Mutations at the interface between a nanobody and a VOC domain-containing protein

A helical aspartate, hydrogen-bonded to the backbone of the binder's CDR3 loop, distinguished the modelled site on the target, a VOC domain-containing protein. The binder was a nanobody (VHH). All structures and changes in binding came from computation, not experiment.

Target sequence: MDVLSSRVLLRTADPVRSQAFYRDVLGLAVYREFGPPEHPGVVFFLGNGLLEVSGGGSTPPRGLALWVQVRDLAAEVARLAEAGVPVVEEPRRQPWGLLEAVLADPDGVQLVLVEVPADHPLRRDQR

Starting nanobody: QLQLVESGGGLVQAGGSMRLSCAASGFSYNVAVGWHRQAPGKQRELVAKIFANSTKYDDSVKGRFTISRDNTKNTVYLQMNSLKVEDTAVYYCAAVEAKRGKITHYWGQGTQVTVSS

Here is the predicted structure of the unmutated complex.
């Protein structure tokens, strides 16, 4: 399989609410919009990846999460908690050396926010 | 600019009920709305907040107070049951608006709740 591109598709029962979350609460930049103007799909940049948010879903799949590496986990979790985002797991250092927290989007999709500490051996490979 | 107006305060007997309303000029989808209260000589404290379908309550009001949101009316409610004299305070509506990753705080002017014994 020669994979030329990929993206994650999030289908939600309330795409306007979900799109507002990723655009305004997370502050993700929009790559493109598509479909009918009254019910557009929106593709966001998610670091070097893409997240598409559109309608037609009902329940997020179990065991799927968005793994999102950030520069300052404590600052992002504090900001998101202040904005009202549920904090499922508070920031802590994992046994594998990464700082991690778990939050949820408006549909309960898990967001695993990650910081690679400055002293971690893989810091140079971070994207 | 988001404007918040509280209403529904007044005098109530202990054990009674009261509903506060917070009307907004317009709630975007991802605005967190909360109620805070300030008793005489005390600091303002969070009572309850709502964001999307998530709610949070101070331990002192759990089981007695319920926060809810009506998006068609741009209004957030605080239903207060089993009121106690110590619930006497000025109640403030507050909103936290996130826009493109930036947070802005808005406050109402407050409504007085007085619980008599």
């Amino acid at each position: 399989m020669d994979v030329l591109s990929s993206r994650v598709l999030l289908r939600t029962a309330d795409p306007v609410r979900s799109q507002a979350f990723y655009r305004d609460v997370l502050g993700l930049a929009v790559y493109r919009e598509f479909g009918p103007p009254e019910h557009p799909g929106v593709v966001f940049f998610l670091g070097n990846g893409l997240l598409e948010v559109s309608g037609g879903g009902s329940t997020p799949p179990r065991g799927l999460a968005l793994w999102v590496q950030v520069r300052d986990l404590a600052a992002e979790v504090a900001r998101l908690a202040e904005a009202g985002v549920p904090v499922v797991e508070e920031p802590r250092r994992q046994p594998w050396g990464l700082l991690e927290a778990v939050l949820a989007d408006p549909d309960g999709v898990q967001l695993v926010l990650v910081e690679v500490p400055a002293d971690h051996p893989l810091r140079r490979d971070q994207r | 600019q988001l404007q918040l107006v509280e209403s529904g305060g007044g005098l109530v007997q202990a054990g009674g009920s009261m509903r506060l309303s917070c009307a907004a000029s317009g709630f975007s989808y991802n605005v967190a709305v909360g109620w805070h209260r300030q008793a005489p000589g005390k600091q303002r404290e969070l009572v309850a907040k709502i964001f999307a379908n998530s709610t949070k309550y101070d331990d002192s009001v759990k089981g007695r107070f319920t926060i809810s949101r009506d998006n068609t009316k741009n209004t957030v409610y605080l239903q207060m049951n089993s009121l106690k004299v110590e619930d006497t305070a000025v109640y403030y509506c507050a909103a936290v608006e996130a826009k493109r990753g930036k947070i802005t705080h808005y406050w109402g002017q407050g409504t007085q709740v007085t619980v008599s014994s």

Residues were numbered sequentially along each chain, without an antibody numbering scheme. All mutations were in the nanobody. Each design was built from and compared with the best so far, termed the reference, which was initially the starting nanobody.

(1) F51W, in CDR2, strengthened the modelled interaction. Phenylalanine had rested against target loop residues G84 and V85. Tryptophan kept these contacts and extended to target F21, P86, D105 and P106, suggesting that its broader ring bridged neighbouring parts of the surface. This design became the reference.

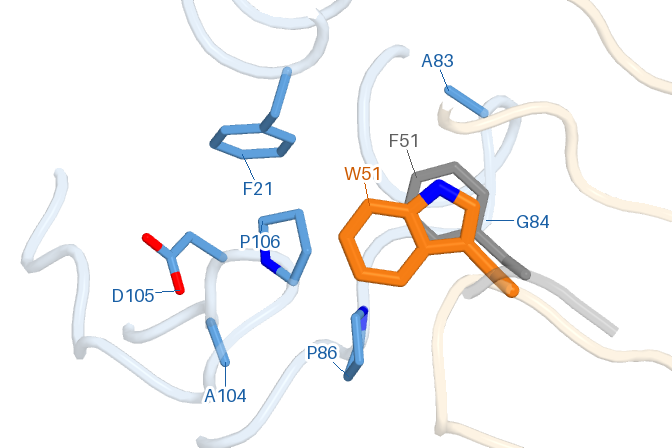
F51W is shown near target F21, G84, P86 and P106, with the old side chain gray, the new one orange and target residues blue. These views use one predicted model apiece and draw its polar contacts as dashes; the description keeps to bonds found in a majority of the models.

(2) S54G, in CDR2, was predicted to be harmful. Serine had only grazed target P86, and glycine made no stable contact. New hydrogen bonds formed elsewhere, but binder N30 and W51 both lost their packing against target F21, perhaps because a more flexible loop let the nanobody shift.

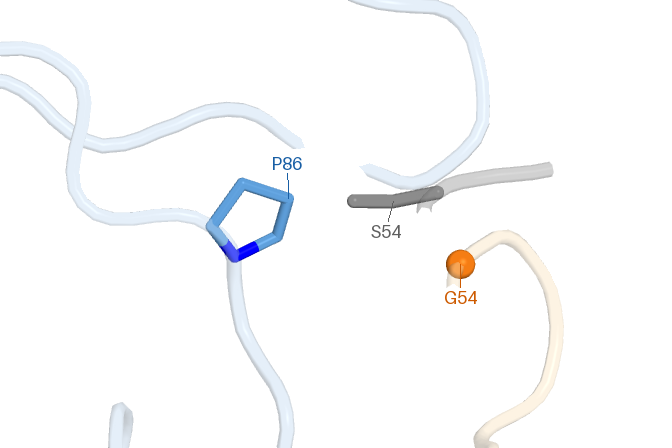
S54G is shown beside target P86.

(3) With K49W + S54W, both in CDR2, the modelled interface deteriorated sharply. Lysine and serine had lightly touched target A81 and P86, respectively, whereas the mutant could not be placed reliably on the target. Excess bulk was a possible cause, but neither mutation could be blamed individually.

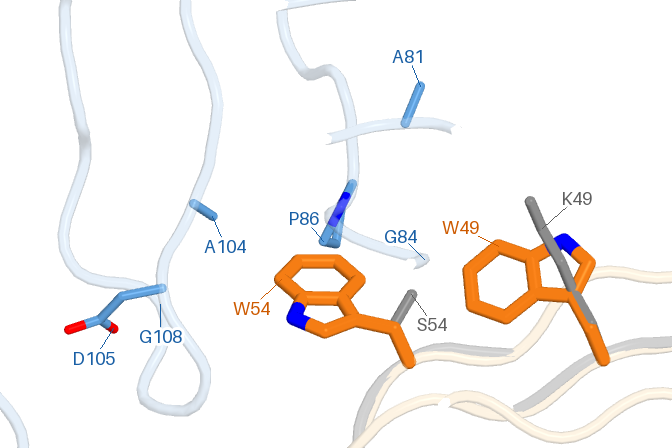
K49W + S54W is laid onto the reference pose near target A81, G84, P86 and D105.

(4) N30G, in CDR1, left predicted affinity essentially unchanged. Asparagine had hydrogen-bonded to the backbone of target R17 and lain against F21 and V25, all of which glycine merely brushed. Gains elsewhere, including a backbone hydrogen bond between binder A32 and target A83, may have compensated. The reference was kept.

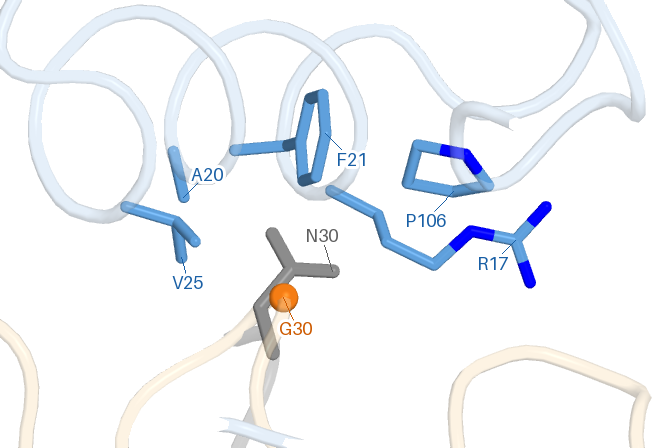
N30G is shown with target R17, A20, F21 and V25.

(5) N30F + I103L, in CDR1 and CDR3, was expected to reduce affinity. Phenylalanine spread across target R17, A20, F21, V25 and P106 but gave up the hydrogen bond to R17. Leucine, like isoleucine, lay against target R79, E82 and A83. The lost bond may have mattered, although this design did not separate the mutations.

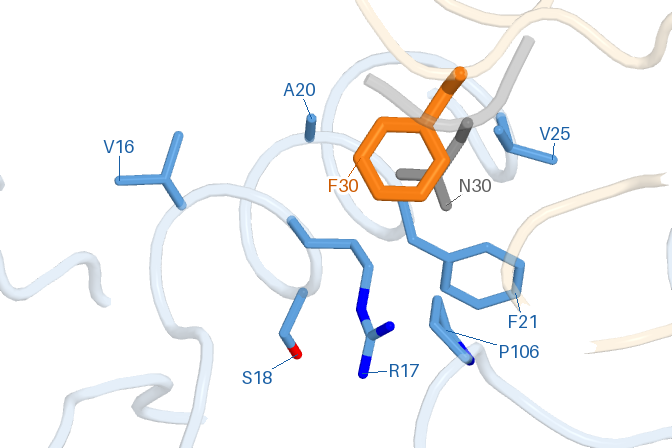
N30F is shown among target R17, A20, F21, V25 and P106.

(6) A98W, in CDR3, made the modelled interaction much weaker. Alanine had sat against target V25, and with tryptophan no dependable pose emerged. The space beside this helix probably could not accommodate a large ring.

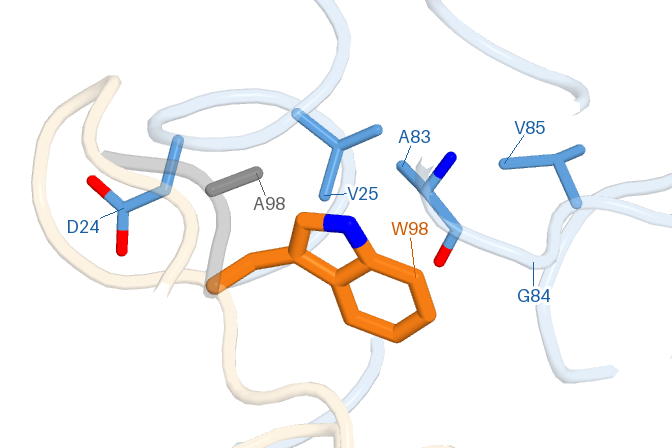
A98W is shown near target D24, V25 and A83.

(7) A32R, in CDR1, was predicted to be very harmful. Alanine had skimmed target A83 and G84; arginine packed against both and hydrogen-bonded to the backbone of target E82. However, binder N30 lost its interactions with target R17 and F21, and binder W51 its packing against target D105. The long side chain may have gained contacts by displacing its neighbours.

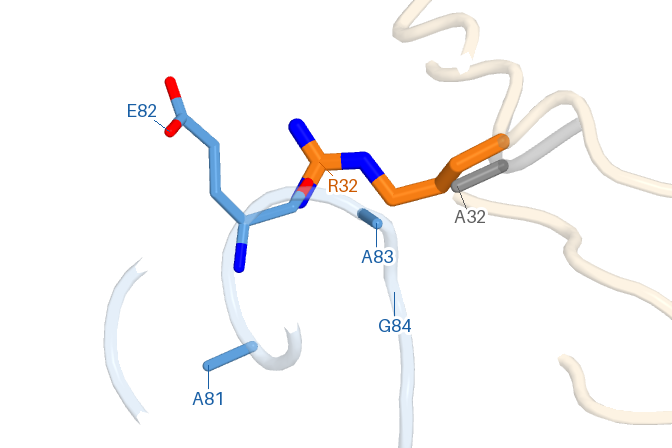
A32R is shown with target E82, A83 and G84.

(8) The modelled interface deteriorated with N53Y, in CDR2. Asparagine had made marginal contact with target R17 and P106, and tyrosine retained only the former. Binder N30 and W51 suffered the same losses as with A32R, which new contacts with target E82 apparently did not offset.

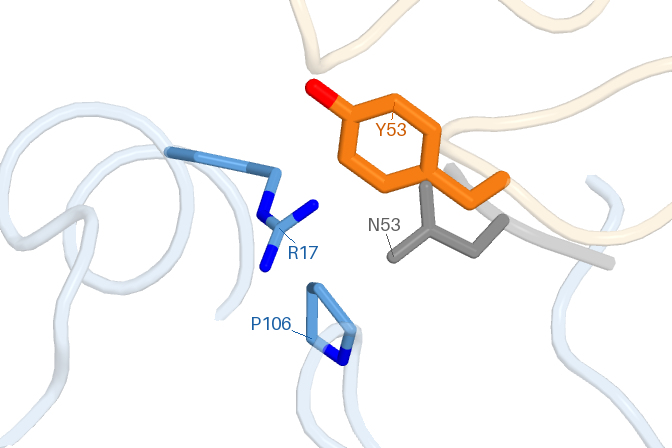
N53Y is shown beside target R17 and P106.

(9) A52Y, in CDR2, was predicted to be harmless but brought no clear gain. Tyrosine preserved alanine's packing against target P106 and also reached R17. Meanwhile, binder N30 moved its hydrogen bond from target R17 to A20 and lost its packing against F21, so the changes may have cancelled. The mutation was not carried forward.

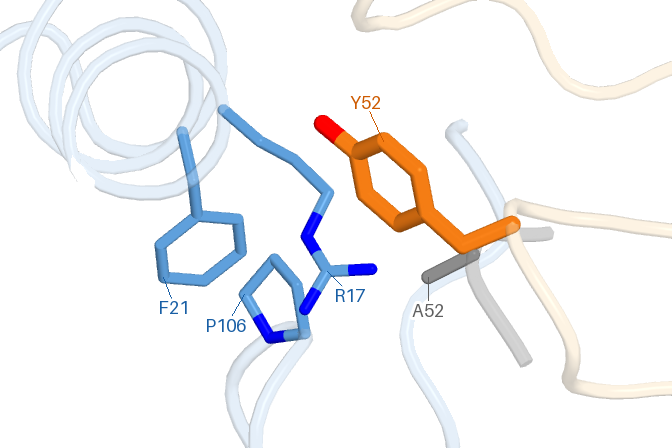
A52Y is shown with target R17, F21 and P106.

(10) Y29D + S54Y, in CDR1 and CDR2, was expected to enhance affinity. Where serine had scarcely reached the target, Y54 packed against target P86 and P106 and hydrogen-bonded to the backbone of D105 and G108. Tyrosine suits such a surface, offering a ring to prolines and a hydroxyl to exposed backbone. Binder D29 kept its predecessor's contact with target R17, lost that with V16, and lay near the like charge of target D14. The individual contributions were unresolved, and both mutations entered the reference.

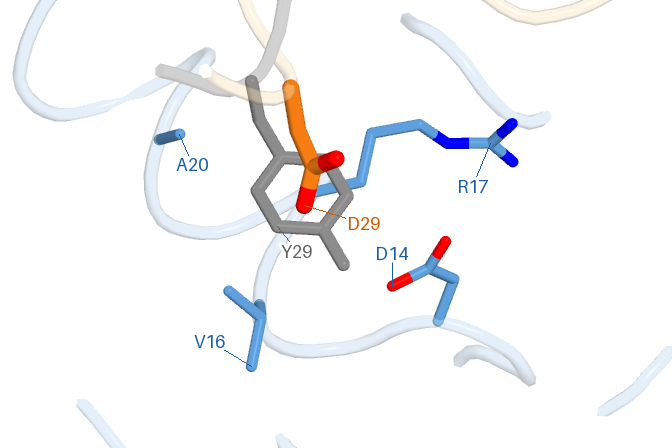
Y29D is shown near target D14, V16 and R17.

(11) R100N, in CDR3, made no appreciable difference to the modelled interaction. Both residues hydrogen-bonded to target D24 through their own backbone, which probably explained why the side chain mattered little. The reference retained arginine.

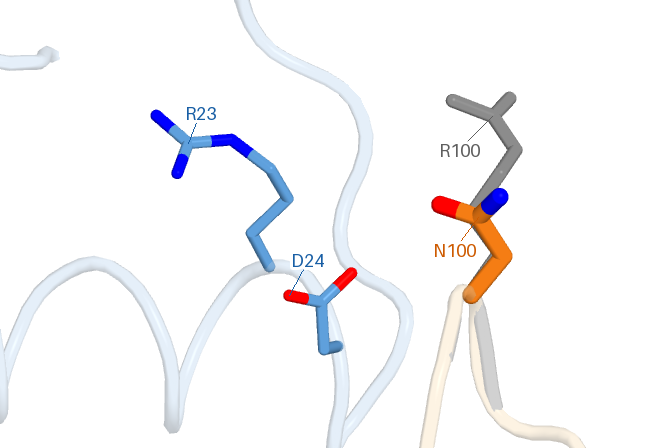
R100N is shown beside target R23 and D24.

(12) Y54R was expected to reduce affinity greatly. Tyrosine had engaged the target's prolines and nearby backbone, but the arginine design yielded no reliable pose. A flexible, charged chain was presumably a poor substitute for the ring.

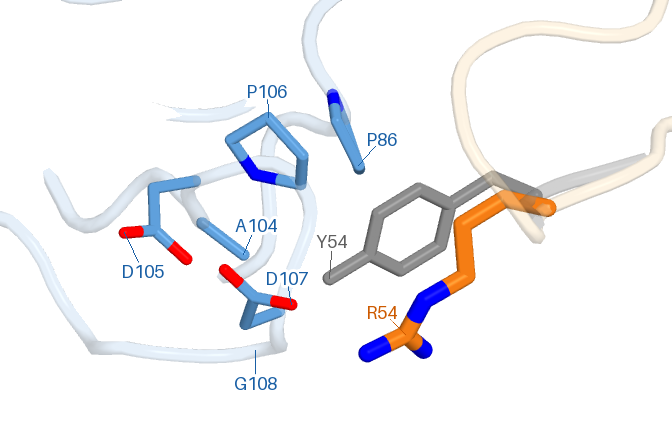
Y54R is laid onto the reference pose near target P86, D105, P106 and G108.

(13) With Y54H, the modelled interaction became weaker. Histidine kept the contact with target P86 and the hydrogen bond to D105 but lost P106 and G108, suggesting that the smaller ring could not span the patch. A new hydrogen bond between binder N53 and target R17 did not make up the difference.

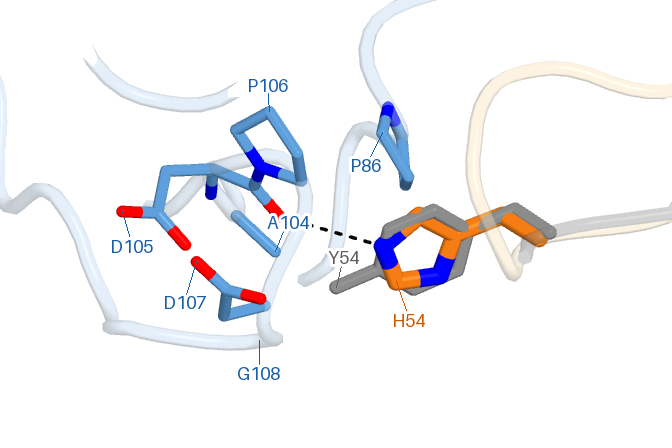
Y54H is shown with target P86, D105, P106 and G108.

(14) I103L alone improved the modelled interface. Both isomers lay against target R79, E82 and A83, so the contacts did not explain the gain; leucine's branching may simply have fitted this helix better. The result pointed to N30F as the liability in design 5, although the reference had since changed. I103L was carried forward.

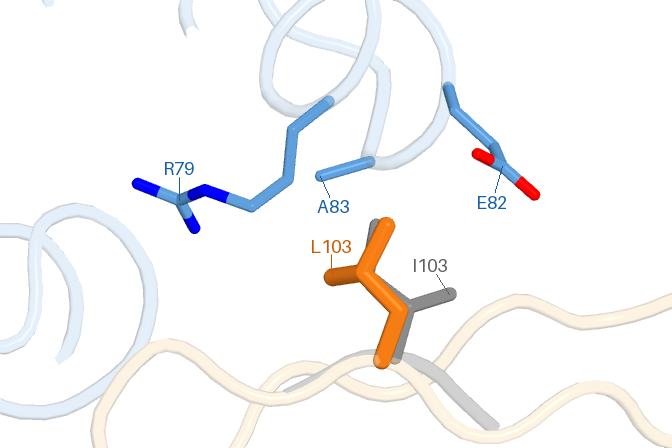
I103L is shown against target R79, E82 and A83.

(15) Y54L was predicted to be harmful. Leucine still contacted target P86 but lost P106 and the hydrogen bonds to D105 and G108. Although binder N30 regained its interactions with target R17 and F21, hydrophobicity alone appeared insufficient at position 54.

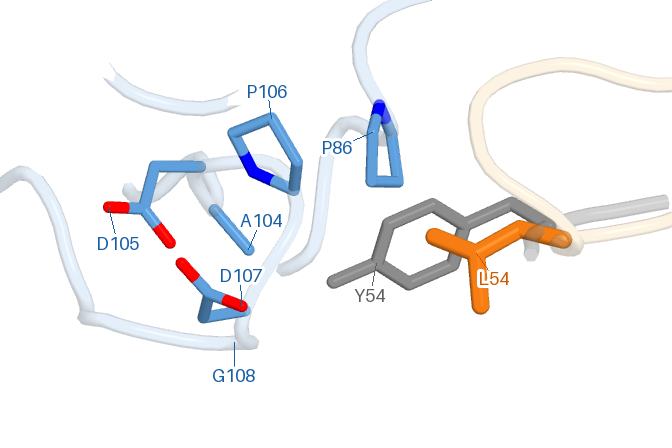
Y54L is shown near target P86, D105, P106 and G108.

(16) G101D + L103R, in CDR3, greatly weakened the modelled interaction. Glycine's backbone had hydrogen-bonded to target D24 and R79, whereas aspartate held no lasting contact. Arginine formed a salt bridge with target E82 but lost leucine's contact with A83, and binder Y54, A98 and R100 also lost interactions. Crowding or repulsion near target D24 may have disturbed the loop, but neither mutation was tested alone.

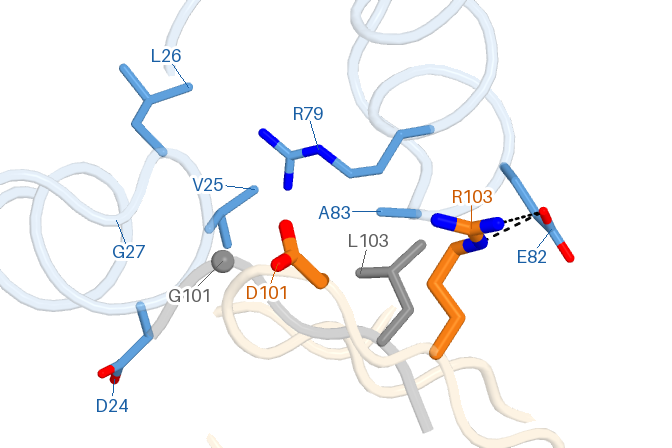
G101D + L103R is shown with target D24, V25, R79, E82 and A83.

The best design overall was design 14, carrying Y29D + F51W + S54Y + I103L. Its interface was modelled with confidence, and its predicted interaction was much stronger than that of the starting nanobody.

Final nanobody: QLQLVESGGGLVQAGGSMRLSCAASGFSDNVAVGWHRQAPGKQRELVAKIWANYTKYDDSVKGRFTISRDNTKNTVYLQMNSLKVEDTAVYYCAAVEAKRGKLTHYWGQGTQVTVSS

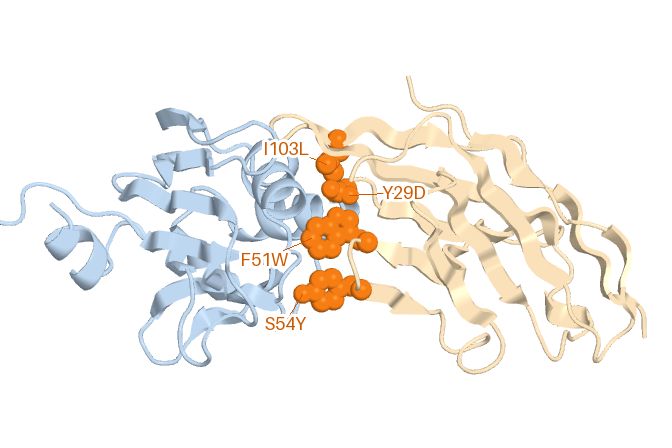
The final complex is shown with the target pale blue, the binder pale orange and the side chains that differ from the start as orange spheres.

Overall, the predictions favoured aromatic residues in CDR2 over the target's P86 and P106 loops. Tryptophan at binder position 51 covered both loops and reached target F21. At position 54, tyrosine combined ring packing with hydrogen bonds to the target backbone and outperformed histidine, leucine and arginine. Aspartate at position 29 was supported only in combination with that tyrosine.

In CDR3, the favoured arrangement placed a small alanine at position 98 against target V25, glycine at 101 with its backbone bonded to target D24 and R79, and leucine at 103 against the target's R79–A83 helix, where binder H105 also engaged target E82. The models tolerated glycine at binder position 30, tyrosine at 52 and asparagine at 100. They disfavoured the large side chains tried at 32, 53 and 98, glycine at 54, paired tryptophans at 49 and 54, and paired charges at 101 and 103. New contacts that came at the expense of those made by binder W51 or the CDR3 backbone were not predicted to help.